Client: What surface does this minibinder cover on its target, bacterial isopentenyl-diphosphate delta-isomerase?

The target is: MTESVILVDGQDNMTGTMEKMEAHRLGVLHRAFSVFIFNKKGQLLLQQRAFDKYHSGGKWTNTCCSHPNPGEETLEAAHRRLNEEMGMECTLRYAFNFIYRAGFEDGLSEHEFDHVFWGISADNPVPEPKEVAAFKFMSMDDLAADIESNPARYTEWLKICFDRVIEVHEQLF

The starting binder is: NIPPFEFIRDRINPSDEEEKKMAKRYIARVKVKTRIFAKKAAEANGGDTELTPQQQAELQALVAAIEAEFLAELAEYRREQQ

The two are predicted to dock like this:
Amino acid sequence: MTESVILVDGQDNMTGTMEKMEAHRLGVLHRAFSVFIFNKKGQLLLQQRAFDKYHSGGKWTNTCCSHPNPGEETLEAAHRRLNEEMGMECTLRYAFNFIYRAGFEDGLSEHEFDHVFWGISADNPVPEPKEVAAFKFMSMDDLAADIESNPARYTEWLKICFDRVIEVHEQLF
Amino acid sequence: NIPPFEFIRDRINPSDEEEKKMAKRYIARVKVKTRIFAKKAAEANGGDTELTPQQQAELQALVAAIEAEFLAELAEYRREQQ
Repeated sequence: MTESVILVDGQDNMTGTMEKMEAHRLGVLHRAFSVFIFNKKGQLLLQQRAFDKYHSGGKWTNTCCSHPNPGEETLEAAHRRLNEEMGMECTLRYAFNFIYRAGFEDGLSEHEFDHVFWGISADNPVPEPKEVAAFKFMSMDDLAADIESNPARYTEWLKICFDRVIEVHEQLF
Repeated sequence: NIPPFEFIRDRINPSDEEEKKMAKRYIARVKVKTRIFAKKAAEANGGDTELTPQQQAELQALVAAIEAEFLAELAEYRREQQ
């Protein structure tokens, strides 16, 4: 199945669409989102990416991250992918956005306009095993310590936005 | 401010895995909070990264609060071991 992403300028205005793998080969800026679900205790729900993902396989990351389809609103896509990847439904609130660039092996790179959402849920996930190898809940303090000690375990985008997520978390808990 | 590894050096039992875990959390918390503080201060200073005397005092208070939380956690853990 060929997946396309929405190309954007630095102000998140759509400039076109492109096949997902081509966008990653060319490093073209495209729209994305990241979802952070906390439980009632304030622990973050992490997923471990399936090991056969095209990049960052087996790494730990925030609850869910992906791309809206062409014509799809970003919040709508975030709800859809949260359900598809983690089997969850949760009210999502907008937190912030950021642009990042990261290089991967095999000549792929990411250049994304990433929209960050948060939610709070008492539910456990029911992960889709084709996409998610495992899940866990971690306190933000334990996560900060593990990122510091074992940064290779975690995705680049999580590490890049982590401090801003801490700021959001402090307003919630 | 005392570097966080120096603060914990003589305060924890290096053979106790739980105390080492608490120390790692403390070190990470200081690093993250200090980094966030410095970014906000630079924004308030129009991009200038030098802290004002007021900002330096606020940073010292922030670090001291984190130290106090760590010491309280450590003391509670040690009481539970008695």

Consultant: It covers a helical patch where acidic side chains surround a small nonpolar area. All structures and outcomes here are computed predictions, untested by experiment.

The binder's second helix makes the contacts. Its A28 rests on target A144 and A145, while its V32 and I36 meet target I166. Around them, binder R25, K31, K33 and R35 form salt bridges with target D142, E148, E170 and D163, respectively.

Client: Binder V32 sits against target I166. Does V32H compromise binding relative to the start?

Consultant: Yes, predicted binding suffers badly, so valine stays. No reliable bound arrangement emerges. Histidine is larger and more polar, and probably fits poorly against the target's hydrocarbon side chain.

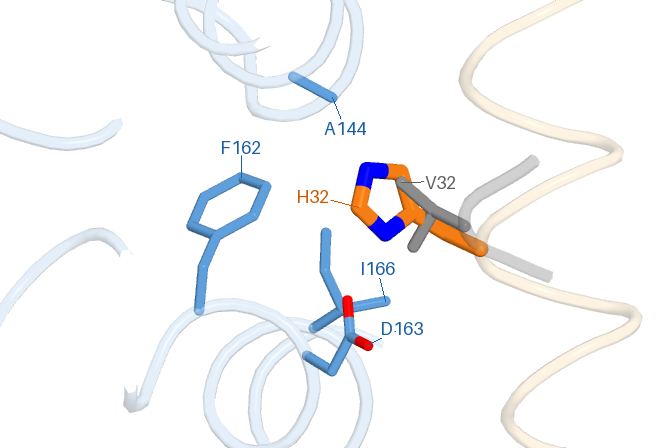
V32H, with the old side chain in gray, the new one in orange, and target A144, F162, D163 and I166 in blue. Here and below, any dashes link polar atoms that lie close in one sampled model; the text goes by what most predictions agree on, which may be fewer bonds.

Client: Binder K24 only grazes target A145 and S149. Does K24A improve or worsen binding?

Consultant: It improves predicted binding and becomes the best design so far. Alanine just brushes target A145, so no new contact explains the gain. Removing a long, flexible side chain that contributes little may help, as may alanine's preference for helices.

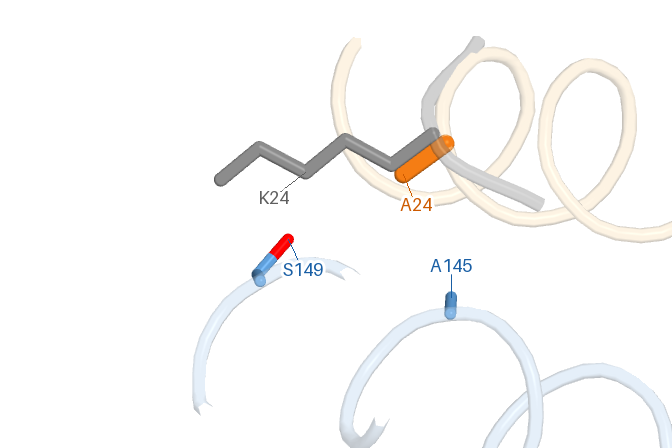
K24A beside target A145 and S149.

Client: Binder A28 lies against target A144 and A145, and binder K40 now pairs with target E167. How does A28M/K40R affect affinity?

Consultant: Predicted affinity drops sharply, and neither swap is kept. The binder has no dependable placement. Since arginine preserves the charge, I suspect methionine crowds a spot sized for a methyl group, but the two swaps aren't separated.

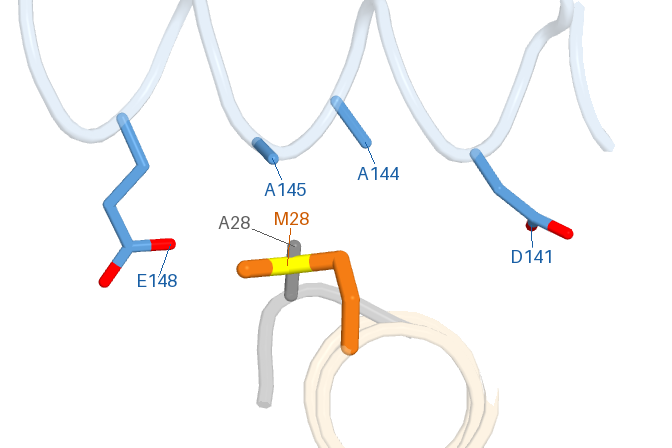
A28M with target D141, A144, A145 and E148.

Client: Binder R25 leans on target D141 and D142, bridging to the latter, while binder K40 bridges to target E167. Should I expect R25H/K40E to leave binding intact or change it?

Consultant: Expect a large change for the worse, so both are set aside. The complex becomes uncertain. Histidine's ring may fit poorly at 25, and glutamate at 40 could repel target E167. Either or both could be responsible.

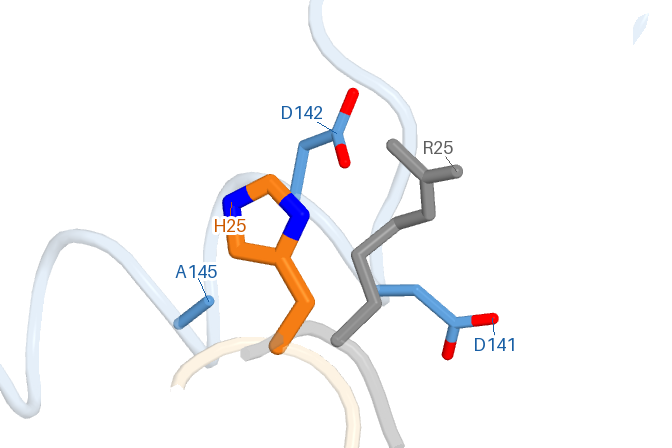
R25H near target D141, D142 and A145.

Client: Binder R35 pairs with target D163, while binder K39 sits near the similarly charged target R164. Could R35Y/K39Y weaken the interaction?

Consultant: Yes, it is predicted to weaken it greatly, leaving K24A the best design so far. With no trustworthy pose, I can only infer that losing the salt bridge or accommodating two rings outweighs any relief from repulsion.

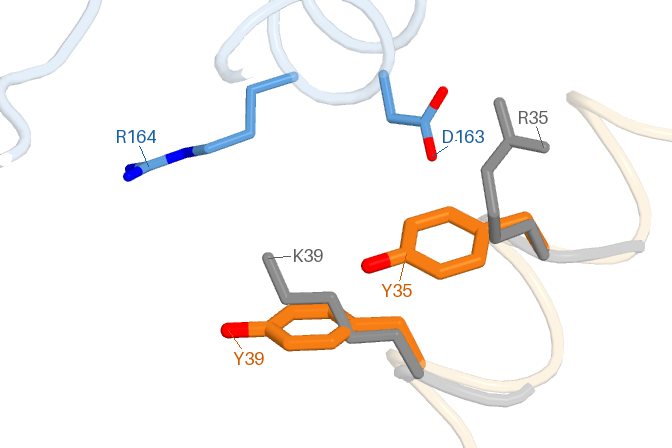
R35Y/K39Y overlaid on the earlier pose, with target D163 and R164.

Client: Binder I36 nestles among target D163, I166 and E167. Does I36H give the target a stronger partner?

Consultant: No, a much weaker one in the prediction, so isoleucine stays. The new contacts can't be assigned. Isoleucine probably covers target I166 and the carbon portions of the neighboring acids in a way that a flat, polar ring cannot.

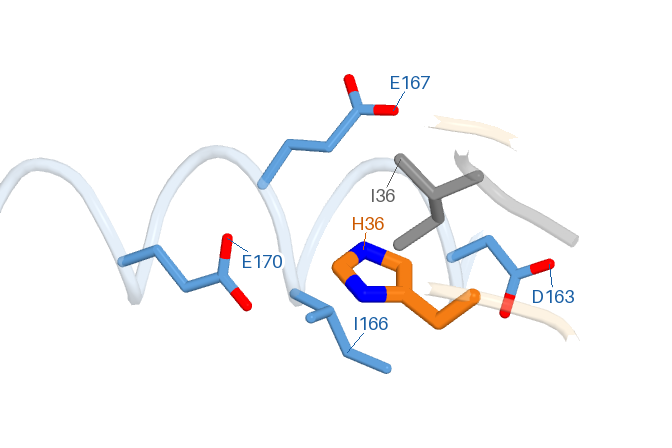
I36H among target D163, I166, E167 and E170.

Client: Binder F5, in the first helix, has no lasting target contact, and binder K33 bridges to target E170. Does F5E/K33Q compromise binding?

Consultant: No, predicted binding improves, and both swaps join K24A in the best design so far. Binder Q33 hydrogen-bonds to target E170, so a neutral partner can serve there. Binder E5 lies near target E148, a pairing of like charges that would normally be unfavorable. These contacts don't readily explain the gain, and neither swap can take the credit alone.

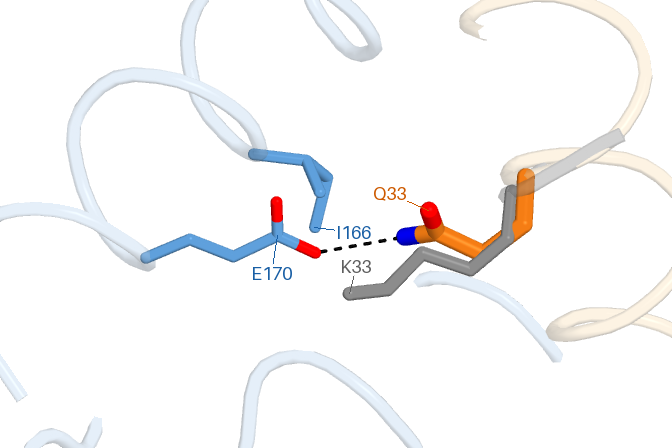
K33Q beside target I166 and E170.

Client: Binder R25 still touches target D141 and pairs with target D142. Can you tell me whether R25Y improves or worsens binding?

Consultant: It worsens predicted binding severely and is dropped. No convincing docking remains. The lost salt bridge may matter, but so may the difficulty of seating a broad, rigid ring against two aspartates.

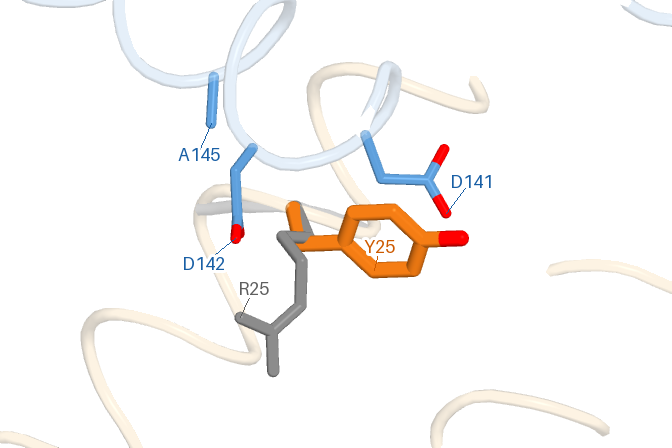
R25Y overlaid on the earlier pose, with target D141, D142 and A145.

Client: Evaluate I36K, which replaces the binder isoleucine lying against target D163, I166 and E167.

Consultant: Computed affinity falls steeply, so the swap isn't kept. The binder's position is unresolved. Although lysine complements the nearby acids, it probably loses isoleucine's branched packing and brings a charge too close to nonpolar target I166.

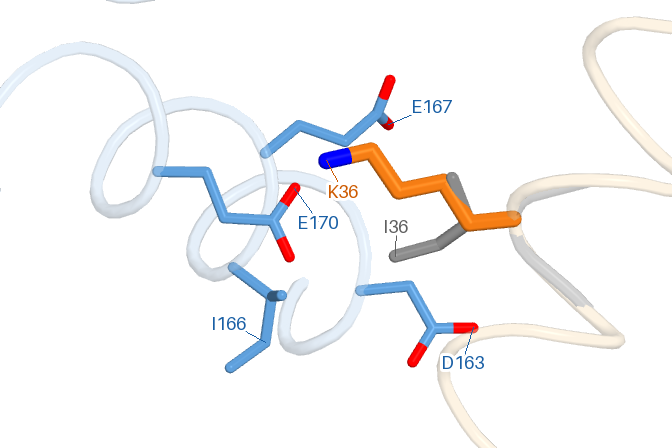
I36K overlaid on the earlier pose, with target D163, I166, E167 and E170.

Client: Binder A24 just brushes target A145. Should I expect A24V/I36K, which also replaces that same isoleucine, to change binding?

Consultant: Yes, expect it to be far worse than in the best design so far, which stands. Again there is no reliable pose. I36K alone is enough for such a loss, so all we learn about valine at 24 is that it offers no rescue.

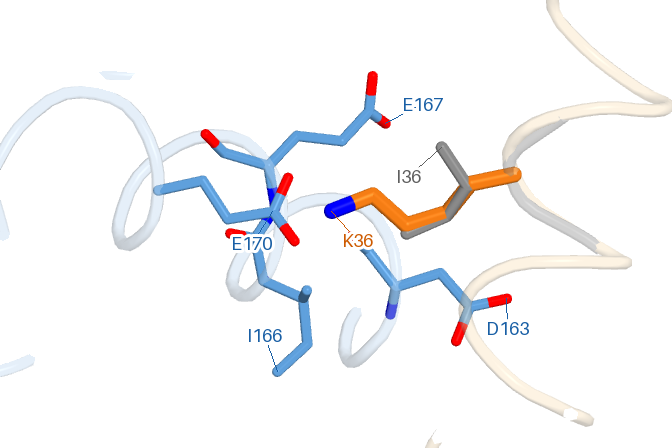
I36K from A24V/I36K, overlaid on the earlier pose beside target D163, I166, E167 and E170.

Client: Could R25E, reversing the binder's charge next to target D141 and D142, weaken the interaction?

Consultant: Yes, the modelled interaction is far weaker, and the swap is discarded. The binder adopts a different pose, where its E25 lies against target L75, T91 and L92, hydrogen-bonds to target H79 and the L92 backbone, and pairs with target R93. Repulsion from the aspartates plausibly disfavors the original site. Plentiful contacts at one residue don't establish a better interface.

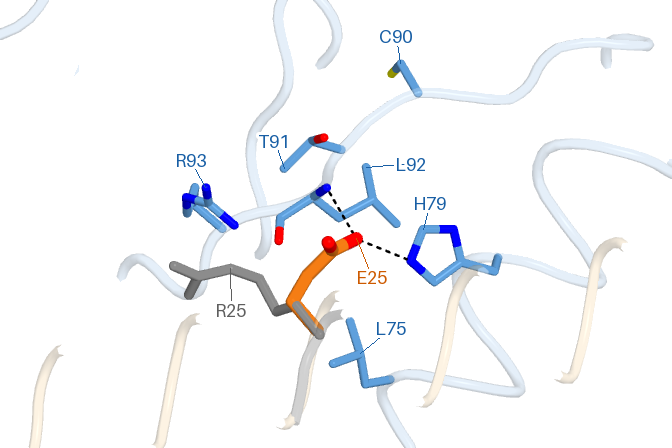
R25E with the old binder overlaid on the new pose, near target L75, H79, C90, T91, L92 and R93.

Client: Binder R29 makes glancing contact with target D141, and binder R35 bridges to target D163. Does R29D/R35K make a stronger partner?

Consultant: No, the predicted partner is much weaker, and neither swap carries forward. Its placement is uncertain. Aspartate at 29 may repel target D141, while lysine at 35 keeps the charge but lacks arginine's reach and forked hydrogen-bonding tip. Their shares of the loss are unknown.

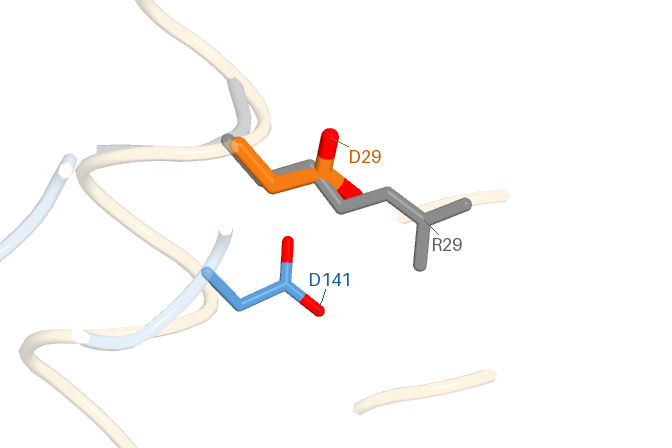
R29D overlaid on the earlier pose, beside target D141.

Client: Binder R25 contacts target D141 and D142, while binder V32 and I36 both press on target I166. Does R25W/V32K/I36Y compromise binding?

Consultant: Yes, heavily, according to the prediction, so none is retained. No clear complex forms in the model. Each swap has a plausible cost: a bulky ring at 25, a charge facing nonpolar surface at 32, and an oversized side chain at 36.

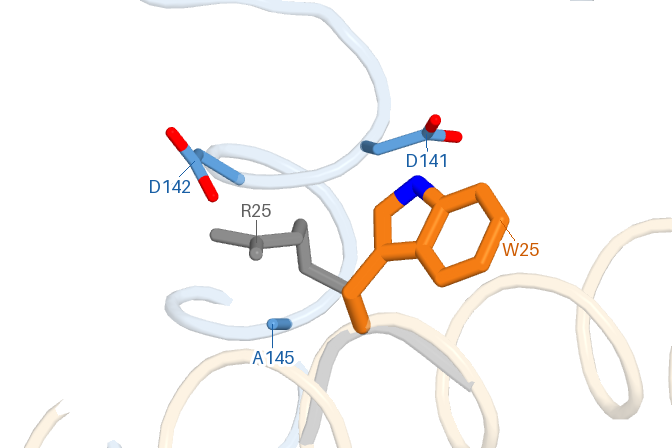
R25W overlaid on the earlier pose, with target D141, D142 and A145.

Client: Binder Q33 hydrogen-bonds to target E170, with binder R25 and I36 placed as before. Does R25H/Q33N/I36H improve or worsen binding?

Consultant: It greatly worsens predicted binding, and the best design so far is unchanged. The pose is too uncertain to read. Shorter asparagine might not reach target E170, but I36H is already damaging alone, so the other swaps can't be judged.

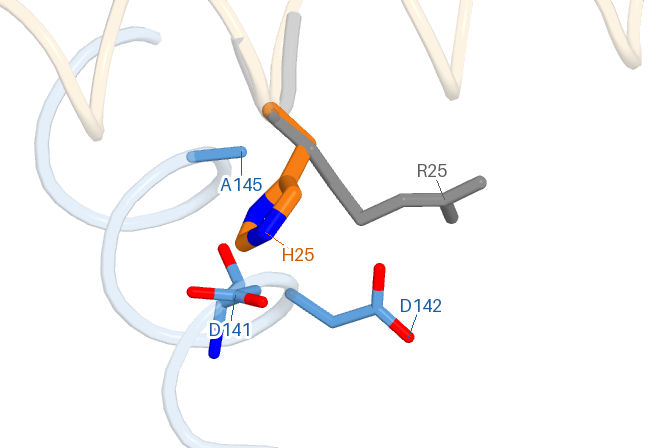
R25H overlaid on the earlier pose, near target D141, D142 and A145.

Client: Binder V32 and I36 cover target I166, while binder V63, in the third helix, makes no consistent target contact. What does V32A/I36R/V63I do to affinity?

Consultant: Expected affinity decreases markedly, and all three are left behind. The binder finds no settled position. Alanine probably leaves a gap, and arginine puts a charge where nonpolar packing seems preferred. The effect at 63 can't be disentangled.

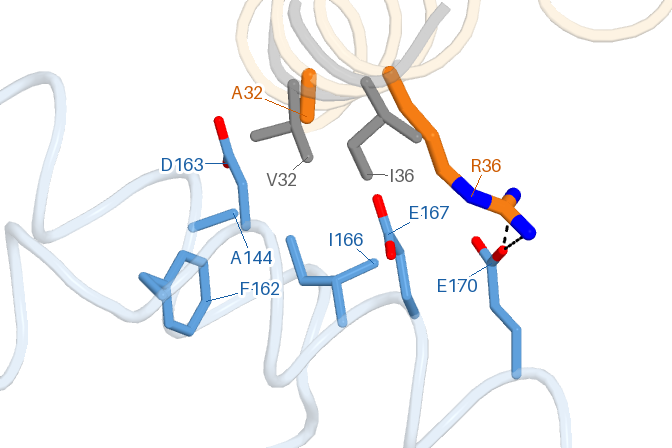
V32A/I36R with target A144, F162, D163, I166, E167 and E170.

Client: Binder R25 lies on target D141 and bridges to D142. Binder K39 pairs with target E167 near target R164, and binder K40 now only skims that glutamate. Should I expect R25V/K39R/K40Y to leave binding intact or change it?

Consultant: Expect a change for the better, making this the best design so far. Binder V25 rests on target D141. Binder R39 keeps the bridge to target E167 without the close approach to R164, and binder Y40 both lies against that glutamate and hydrogen-bonds to it. Elsewhere, binder K21 now pairs with target D142, and binder R35 adds packing against target D163.

Arginine at 25 is therefore replaceable in this setting. Compact valine may fit where rings don't, while binder K21 takes over the charge pairing, but the gain belongs to the three swaps together.

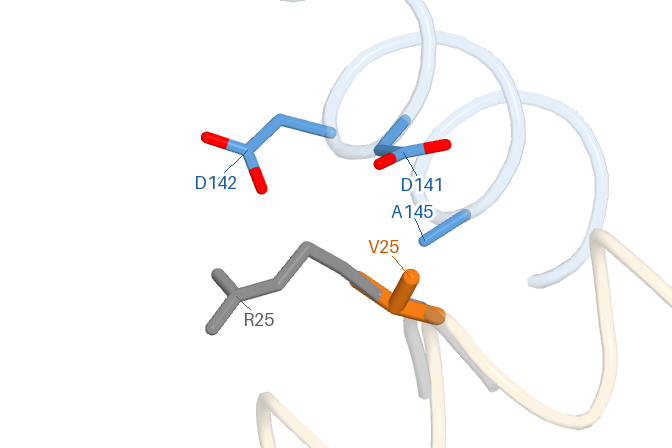
R25V beside target D141, D142 and A145.

Client: Binder Q33 hydrogen-bonds to target E170, binder R39 bridges to target E167, and binder V63 has no regular target contact. Could Q33K/R39Q/V63I weaken the interaction?

Consultant: Yes, a large weakening is predicted, and the swaps are rejected. There is no dependable pose to inspect. Losing the bridge at 39 is a plausible cause. Lysine at 33 is compatible with the starting pose, though it or the swap at 63 could also contribute.

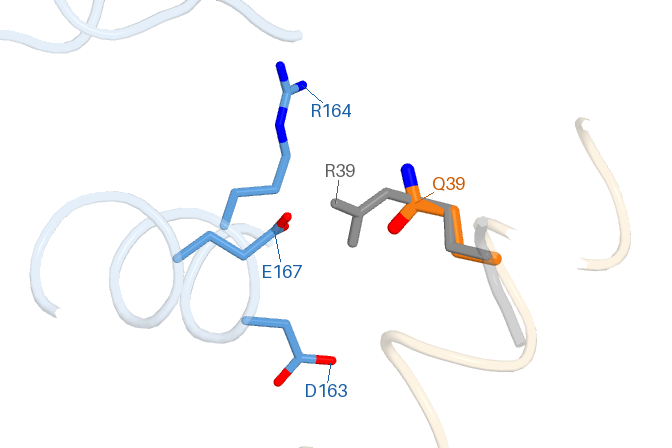
R39Q overlaid on the earlier pose, with target D163, R164 and E167.

Client: Which design comes out best overall?

Consultant: The one carrying F5E/K24A/R25V/K33Q/K39R/K40Y, which is predicted to bind far better than the start, with a confidently modelled interface.

Its sequence is: NIPPEEFIRDRINPSDEEEKKMAAVYIARVKVQTRIFARYAAEANGGDTELTPQQQAELQALVAAIEAEFLAELAEYRREQQ

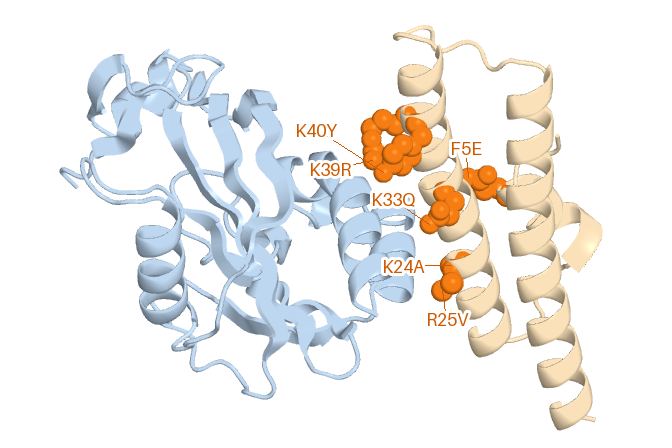
The whole final complex, with the target pale blue, the binder pale orange, and side chains that differ from the start as orange spheres.

Client: What does this target want from a binder?

Consultant: The predictions favor a helix with a compact nonpolar center: binder A28 against target A144 and A145, binder V32 against target F162 and I166, and binder I36 among target D163, I166 and E167.

Around that center they favor positive charges, with binder K21, R29, K31, R35 and R39 meeting target D142, D141, E148, D163 and E167, respectively. Neutral hydrogen-bond donors also fit, with binder Q33 at target E170 and binder Y40 at target E167. Alanine suits binder position 24, and valine suits 25, at least alongside R39 and Y40.

They argue against histidine at 32 or 36, lysine at 36, and tyrosine or glutamate at 25. Less directly, combined swaps warn against bulk at 28, acids facing the target's acids, and giving up the bridges at 35 and 39. Even on so acidic a surface, the favored designs keep their charges at the rim and their center nonpolar.